User: A leucine on a helix of my target, aspartate transaminase from Rhizobium, lies against the first two helices of an 86-residue minibinder. What surrounds it?

Target sequence: MKALRDLSLGTLDPSYCQAEEGSNNAYAPRQGVPALVQLLGARFAVDASEVLVTAGASMGLTCAFLTCPPARPILLPSPGFPAYEATLRLLGRSVITYKLDHNWDANVLRMIEQEIPAAILLNSPGNPLGNVITDQQRQTVCDVAQACCVTLILDETYAGLEFSGSASTGPLLGEATGVIRIGSFSKRFAQPGLRIGYVIAGAKTCRQMADINWVLAMSPCVSSQLAAADLLMAEVKNPGRIKNTAGQLEASADLAMATLATHGIAALRPNGGPLLWIEFPGAQSTGAQLVAYCMEHASVIASPGEAFRRQGPPAIRCSYAIARYDIPAVFGRLGAALARWKSENSN

Starting binder: MSEKERAIVVIEEEARELREVIKRFQRLFAEWLETPESEEERAQELARRIKAAYMEIVSIYNYIMEIAEEYGVGELDLEDIFKRIL

Reply: That is the target's L90, touched by the binder's L18, I22, I57 and Y61. The site also includes the target's nonpolar L66, L91, I212, V215 and L216, while binder helix 3 meets a more charged region at target R89, E306 and R310. Every structure and binding effect here, however plausible, is computed rather than measured. Each mutant is compared with the reference, meaning the best design so far.

User: Binder I22, on helix 1, rests against target L90. Does I22W improve predicted binding?

Reply: No, it makes predicted binding far worse. The mutant has no reliable placement on the target, so there are no new contacts to read. Tryptophan may be too bulky for the space isoleucine fills.

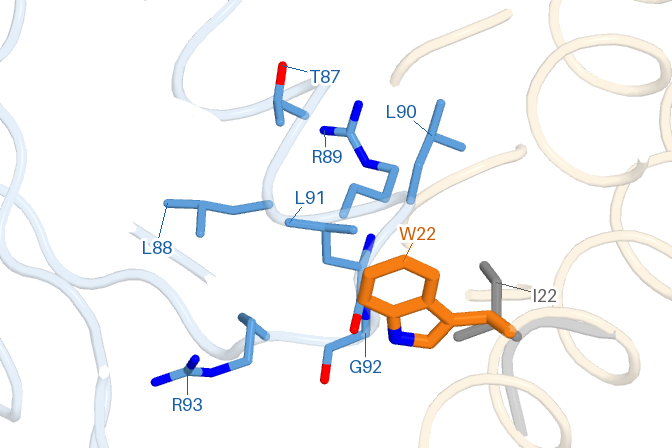
I22W laid onto the reference pose near target residues T87 to R93, with the old side chain gray, the new one orange and the target's residues blue. Dashes in these pictures mark polar contacts in a single prediction; some don't hold up in repeat predictions, and the text doesn't count them.

User: Is I22Y, replacing that same contact with target L90, a predicted upgrade or downgrade?

Reply: A large predicted downgrade, again without a dependable bound arrangement. Both aromatic substitutions fare badly, which suggests that this spot suits a compact aliphatic side chain.

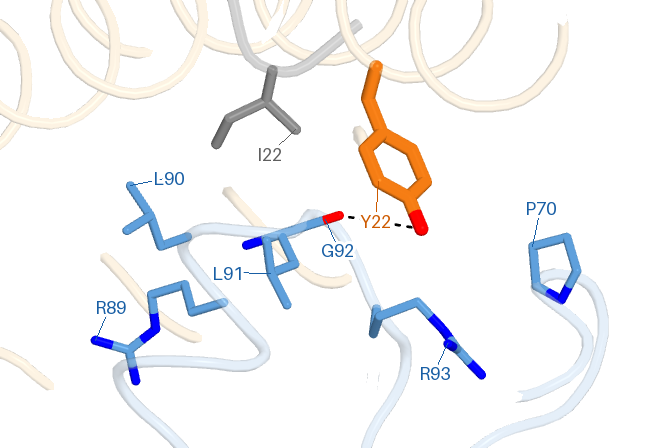
I22Y with target P70 and R89 to R93.

User: Binder F82, on helix 3, lies against target R89. Should I expect F82Q to boost binding?

Reply: No, expect a steep decline. It becomes unclear where the binder sits. A phenyl ring offers arginine a broad face to lie on, which flexible, polar glutamine probably cannot replace.

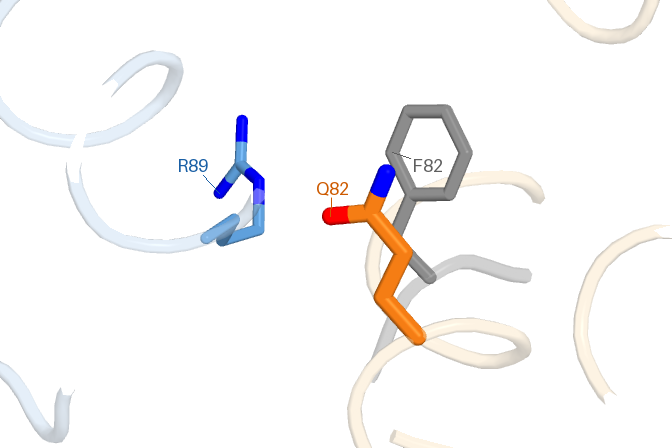
F82Q beside target R89.

User: Binder Y54, on helix 2, contacts target L216. Does Y54S improve modelled binding?

Reply: No, modelled binding is much worse, and no trustworthy complex emerges. Serine removes the whole ring, plausibly leaving a gap against the target's leucine.

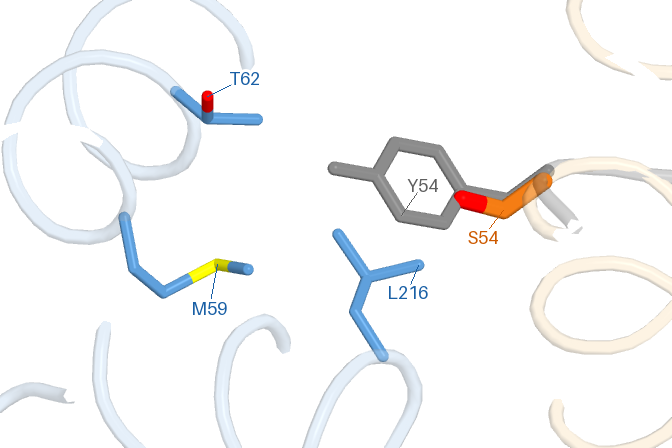
Y54S laid onto the reference pose, with target M59, T62 and L216.

User: What about Y54L, at that same contact with target L216: upgrade or downgrade?

Reply: A large downgrade is predicted, with the binder's position unresolved. Since neither leucine nor serine stands in for tyrosine, hydrophobicity alone seems insufficient. The position may need tyrosine's reach, flat ring or hydroxyl.

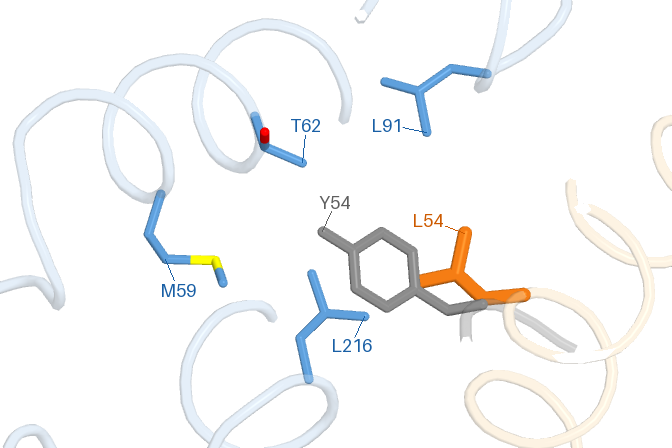
Y54L among target M59, T62, L91 and L216.

User: On binder helix 2, Y61 touches target L90 and N62 has no lasting target contact; on helix 3, F82 meets target R89. Should I expect a boost from Y61F, N62S and F82L together?

Reply: No, expect a sharp decline, with no well-defined interface. Losing the hydroxyl at 61 or the ring at 82 could matter, and the latter would agree with F82Q, but this mutant cannot separate the three substitutions.

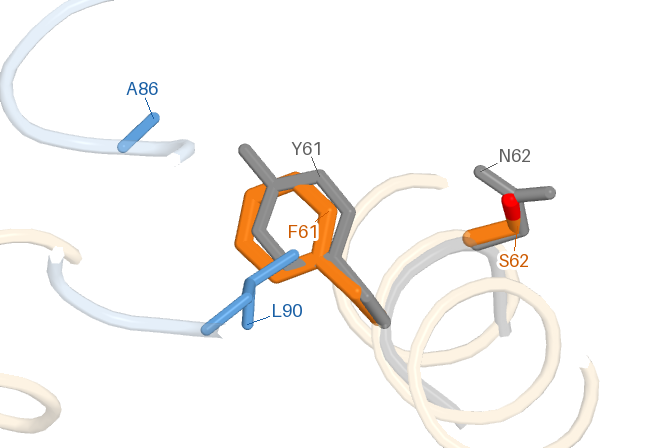
Y61F and N62S laid onto the reference pose, with target A86 and L90.

User: Binder F25, on helix 1, nestles against target L66 and L91. Does F25M improve predicted binding?

Reply: No, the prediction is far worse, and the mutant finds no convincing fit. Methionine is still nonpolar, so the rigid breadth of phenylalanine may be what lets it span those leucines.

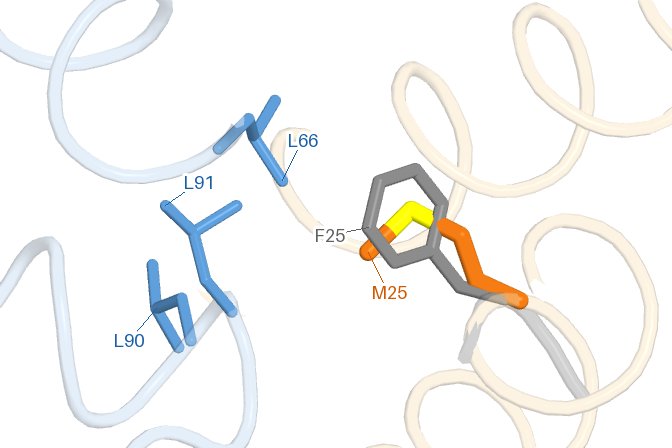
F25M laid onto the reference pose, with target L66, L90 and L91.

User: Binder L18, also on helix 1, touches target L90. Is L18D an upgrade or a downgrade?

Reply: A severe downgrade in the predictions, which leave the bound geometry uncertain. Aspartate would probably have to shed water beside a leucine that offers its charge nothing in return.

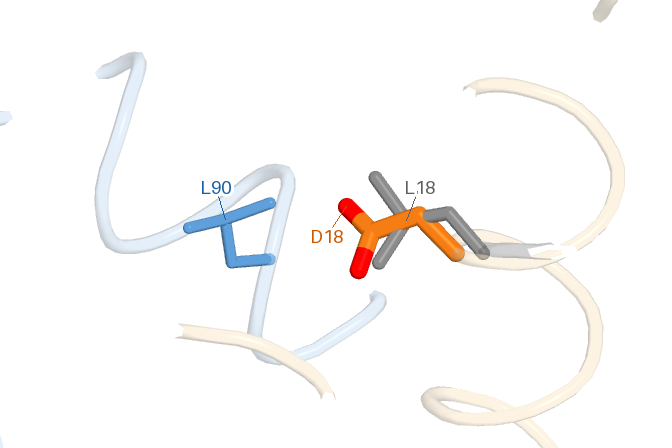
L18D laid onto the reference pose beside target L90.

User: Along binder helix 1, L18 meets target L90, Q26 hydrogen-bonds to the backbone of target G92, and F29 contacts target L66 and I212. Should I expect L18A, Q26I and F29D together to boost binding?

Reply: No, expect a large decline, with no credible placement. The substitutions shrink a nonpolar side chain, remove a hydrogen-bonding amide and put a charge against a hydrophobic patch. Any or all could be responsible.

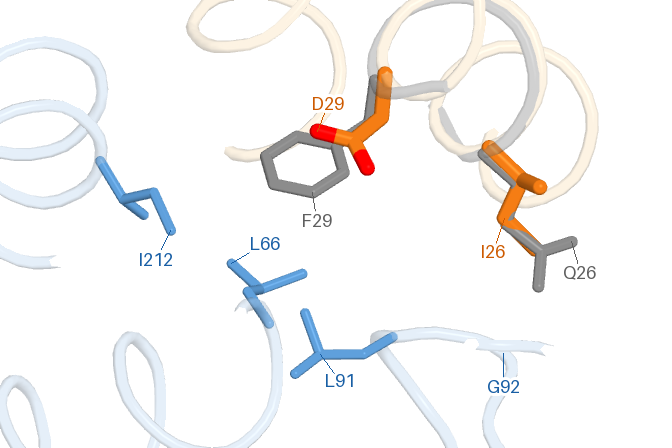
Q26I and F29D laid onto the reference pose, with target L66, L91, G92 and I212.

User: Binder K51, on helix 2, only grazes target V215, L216 and M218. On helix 3, binder E79 forms a salt bridge with target R310 but sits near the like-charged target E85, and binder K83 lies against R310, positive beside positive. Does combining K51H, E79Y and K83D improve predicted binding?

Reply: Yes, predicted binding improves, and this mutant becomes the reference. Binder H51 hydrogen-bonds to the backbone of target V215 and L216. Binder Y79 hydrogen-bonds to the backbone of target E306 and A307 while resting on target R310, whose salt bridge is now with binder D83.

The likely explanation is that charge repulsions are relieved and backbone hydrogen bonds added, while the arginine keeps an acidic partner. The substitutions arrive together, so none can take the credit alone.

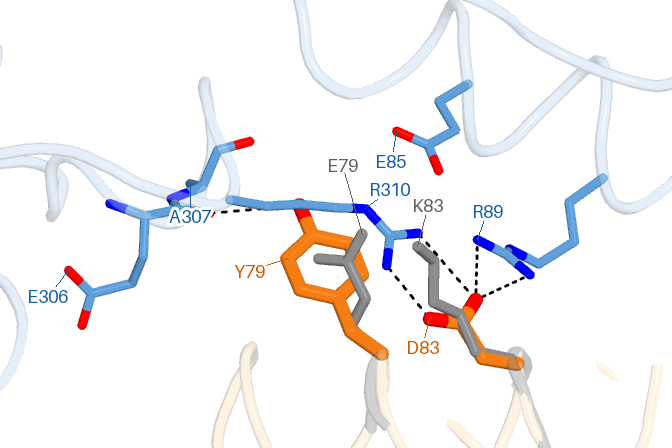
E79Y and K83D with target E85, R89, E306, A307 and R310.

User: Binder I50, on helix 2, sits against target V215. On this new reference, is I50T an upgrade or a downgrade?

Reply: A predicted upgrade, so it is carried forward. Binder T50 still touches target V215, and binder F25 gains a contact with target L216. Threonine keeps isoleucine's branched shape in a smaller, more polar form, which might let the helices settle differently, though the local contact does not explain the gain.

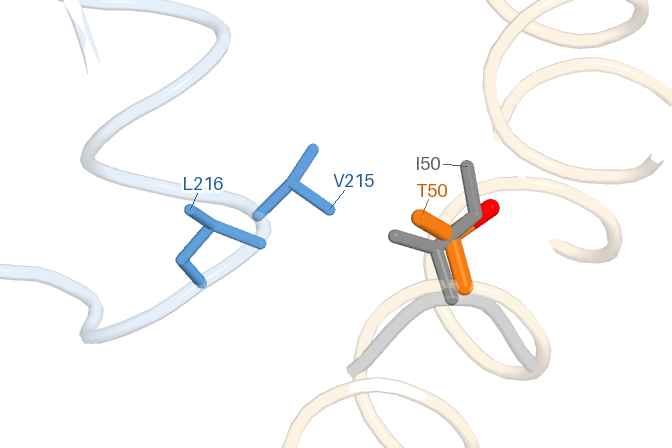
I50T beside target V215 and L216.

User: Binder L76, on helix 3, leans on target E306. Should I expect L76S to boost binding?

Reply: No, expect a large decline. Binder S76 hardly reaches target E306, and other packing is lost: binder F25 with target L216, binder Q26 with target G92, and binder E75 with target E306. Leucine probably covers the nonpolar stem of the glutamate and helps seat the binder as a whole.

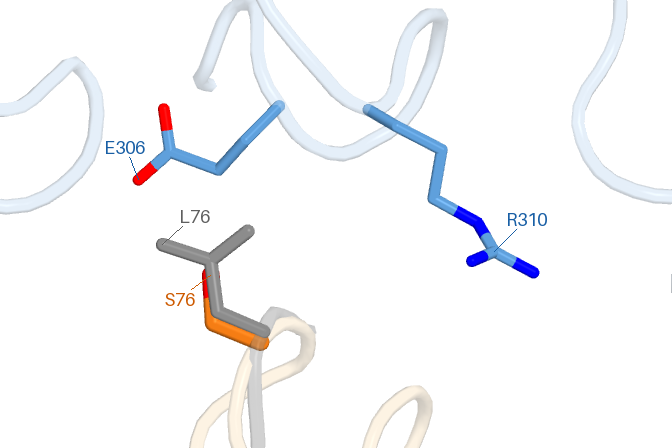
L76S with target E306 and R310.

User: Binder Q26, on helix 1, touches target G92 and hydrogen-bonds to its backbone. Does Q26L improve computed binding?

Reply: No, computed binding is far worse, with no reliable complex to inspect. Leucine is similar in size, but its side chain cannot hydrogen-bond, suggesting that the amide helps fasten helix 1 to this target loop.

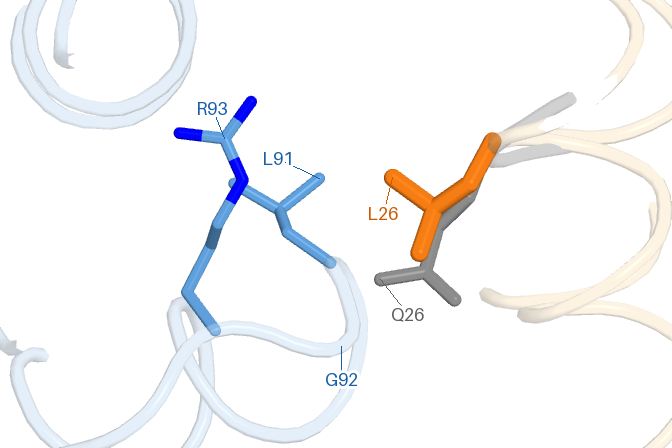
Q26L laid onto the reference pose, with target L91, G92 and R93.

User: Binder W32, on helix 1, covers target D211, I212 and V215; binder Y61 meets target L90, and binder L76 meets target E306. Is the mutant with W32N, Y61V and L76Y an upgrade or a downgrade?

Reply: A major predicted downgrade, and its orientation on the target is uncertain. Removing the rings at 32 and 61 may cost buried surface, while tyrosine at 76 may crowd its neighbours. Their separate effects are unknown.

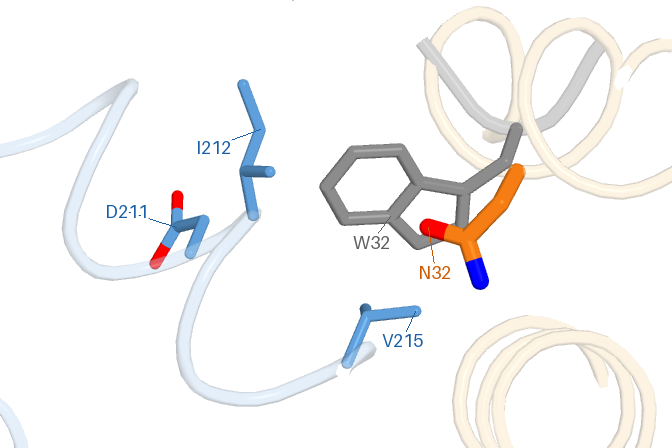
W32N with target D211, I212 and V215.

User: Binder E75, on helix 3, contacts target E306 and A307 in the reference. Should I expect E75H to boost binding?

Reply: Yes, a boost is predicted, and E75H joins the reference. Binder H75 touches the same target residues, while binder F25 loses its contact with target L216, so that contact appears dispensable. No new partner explains the gain; removing a negative charge beside target E306 is one plausible reason.

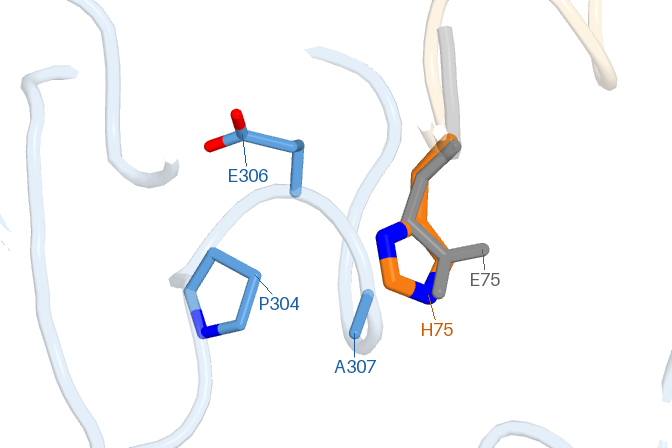
E75H with target P304, E306 and A307.

User: Binder I57, on helix 2, presses on target L90. Does I57L improve predicted binding?

Reply: No, it is predicted to be roughly neutral, and the reference keeps I57. Binder L57 also contacts target L90, so these equally sized nonpolar side chains seem to do the same job.

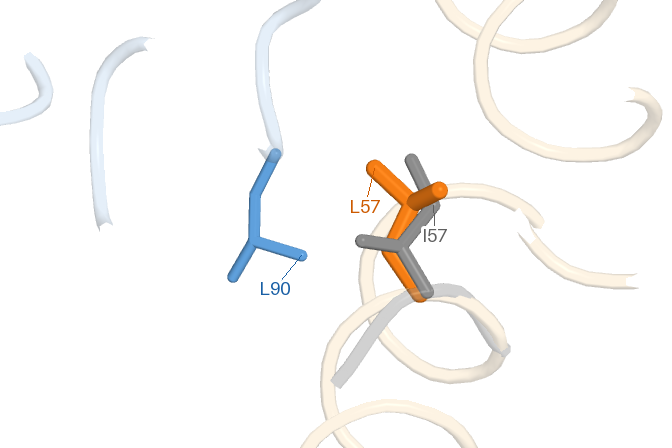
I57L beside target L90.

User: Binder F29, on helix 1, lies against target L66 and I212. Is F29D alone an upgrade or a downgrade?

Reply: A large predicted downgrade, leaving no clear binding arrangement. Replacing the ring with a small charged group probably both empties the space and mismatches the hydrophobic surface. This could account for the earlier triple mutant containing F29D, though it does not show that L18A or Q26I is harmless.

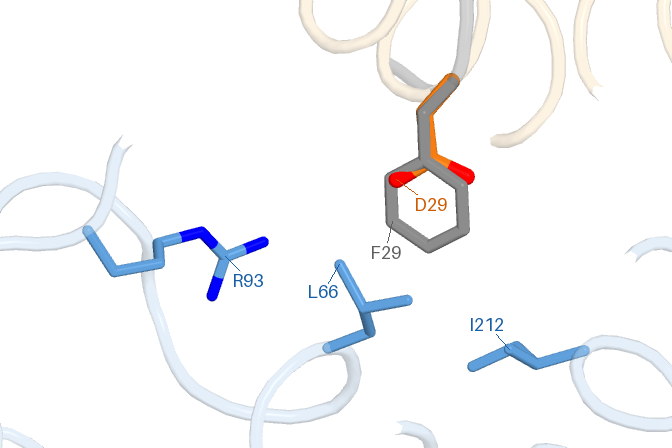
F29D laid onto the reference pose, with target L66, R93 and I212.

User: Which design ranks best overall?

Reply: The one carrying I50T, K51H, E75H, E79Y and K83D. It is predicted to bind far better than the start, with a confidently modelled interface. In it, binder D83 forms salt bridges with both target R89 and R310, and binder F82 has a backbone hydrogen bond with target R89.

Final binder: MSEKERAIVVIEEEARELREVIKRFQRLFAEWLETPESEEERAQELARRTHAAYMEIVSIYNYIMEIAEEYGVGHLDLYDIFDRIL

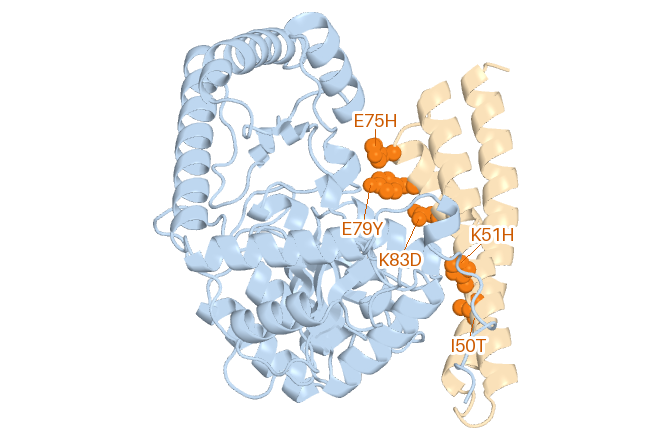
The whole final complex, with the target pale blue, the binder pale orange and the side chains that differ from the start as orange spheres.

User: What does this target want from a binder?

Reply: The predictions favor closely fitted nonpolar side chains over its hydrophobic surface. Around target L90, that means aliphatic residues at binder 18 and 22, and either isoleucine or leucine at 57; binder Y61 sits there too, but is never changed alone. They favor the rings of binder F25, F29 and Y54 against target L66, L91, I212 and L216. Binder W32 extends that cover, though its own contribution is not isolated, and the smaller threonine is preferred to isoleucine at binder 50.

Where the target's backbone is accessible, they favor hydrogen-bonding side chains: binder Q26 at target G92, and binder H51 and Y79, which are supported as a set with D83. On helix 3, they favor an acid at 83 facing target R89 and R310, phenylalanine at 82 against target R89, and histidine at 75 with leucine at 76 beside target E306.

They argue against large aromatics at binder 22, acids at 18 or 29, replacing the rings at 25, 54 or 82, losing the amide at 26, and trimming 76 to serine. Like charges facing target E85, E306 or R310 are probably best avoided too.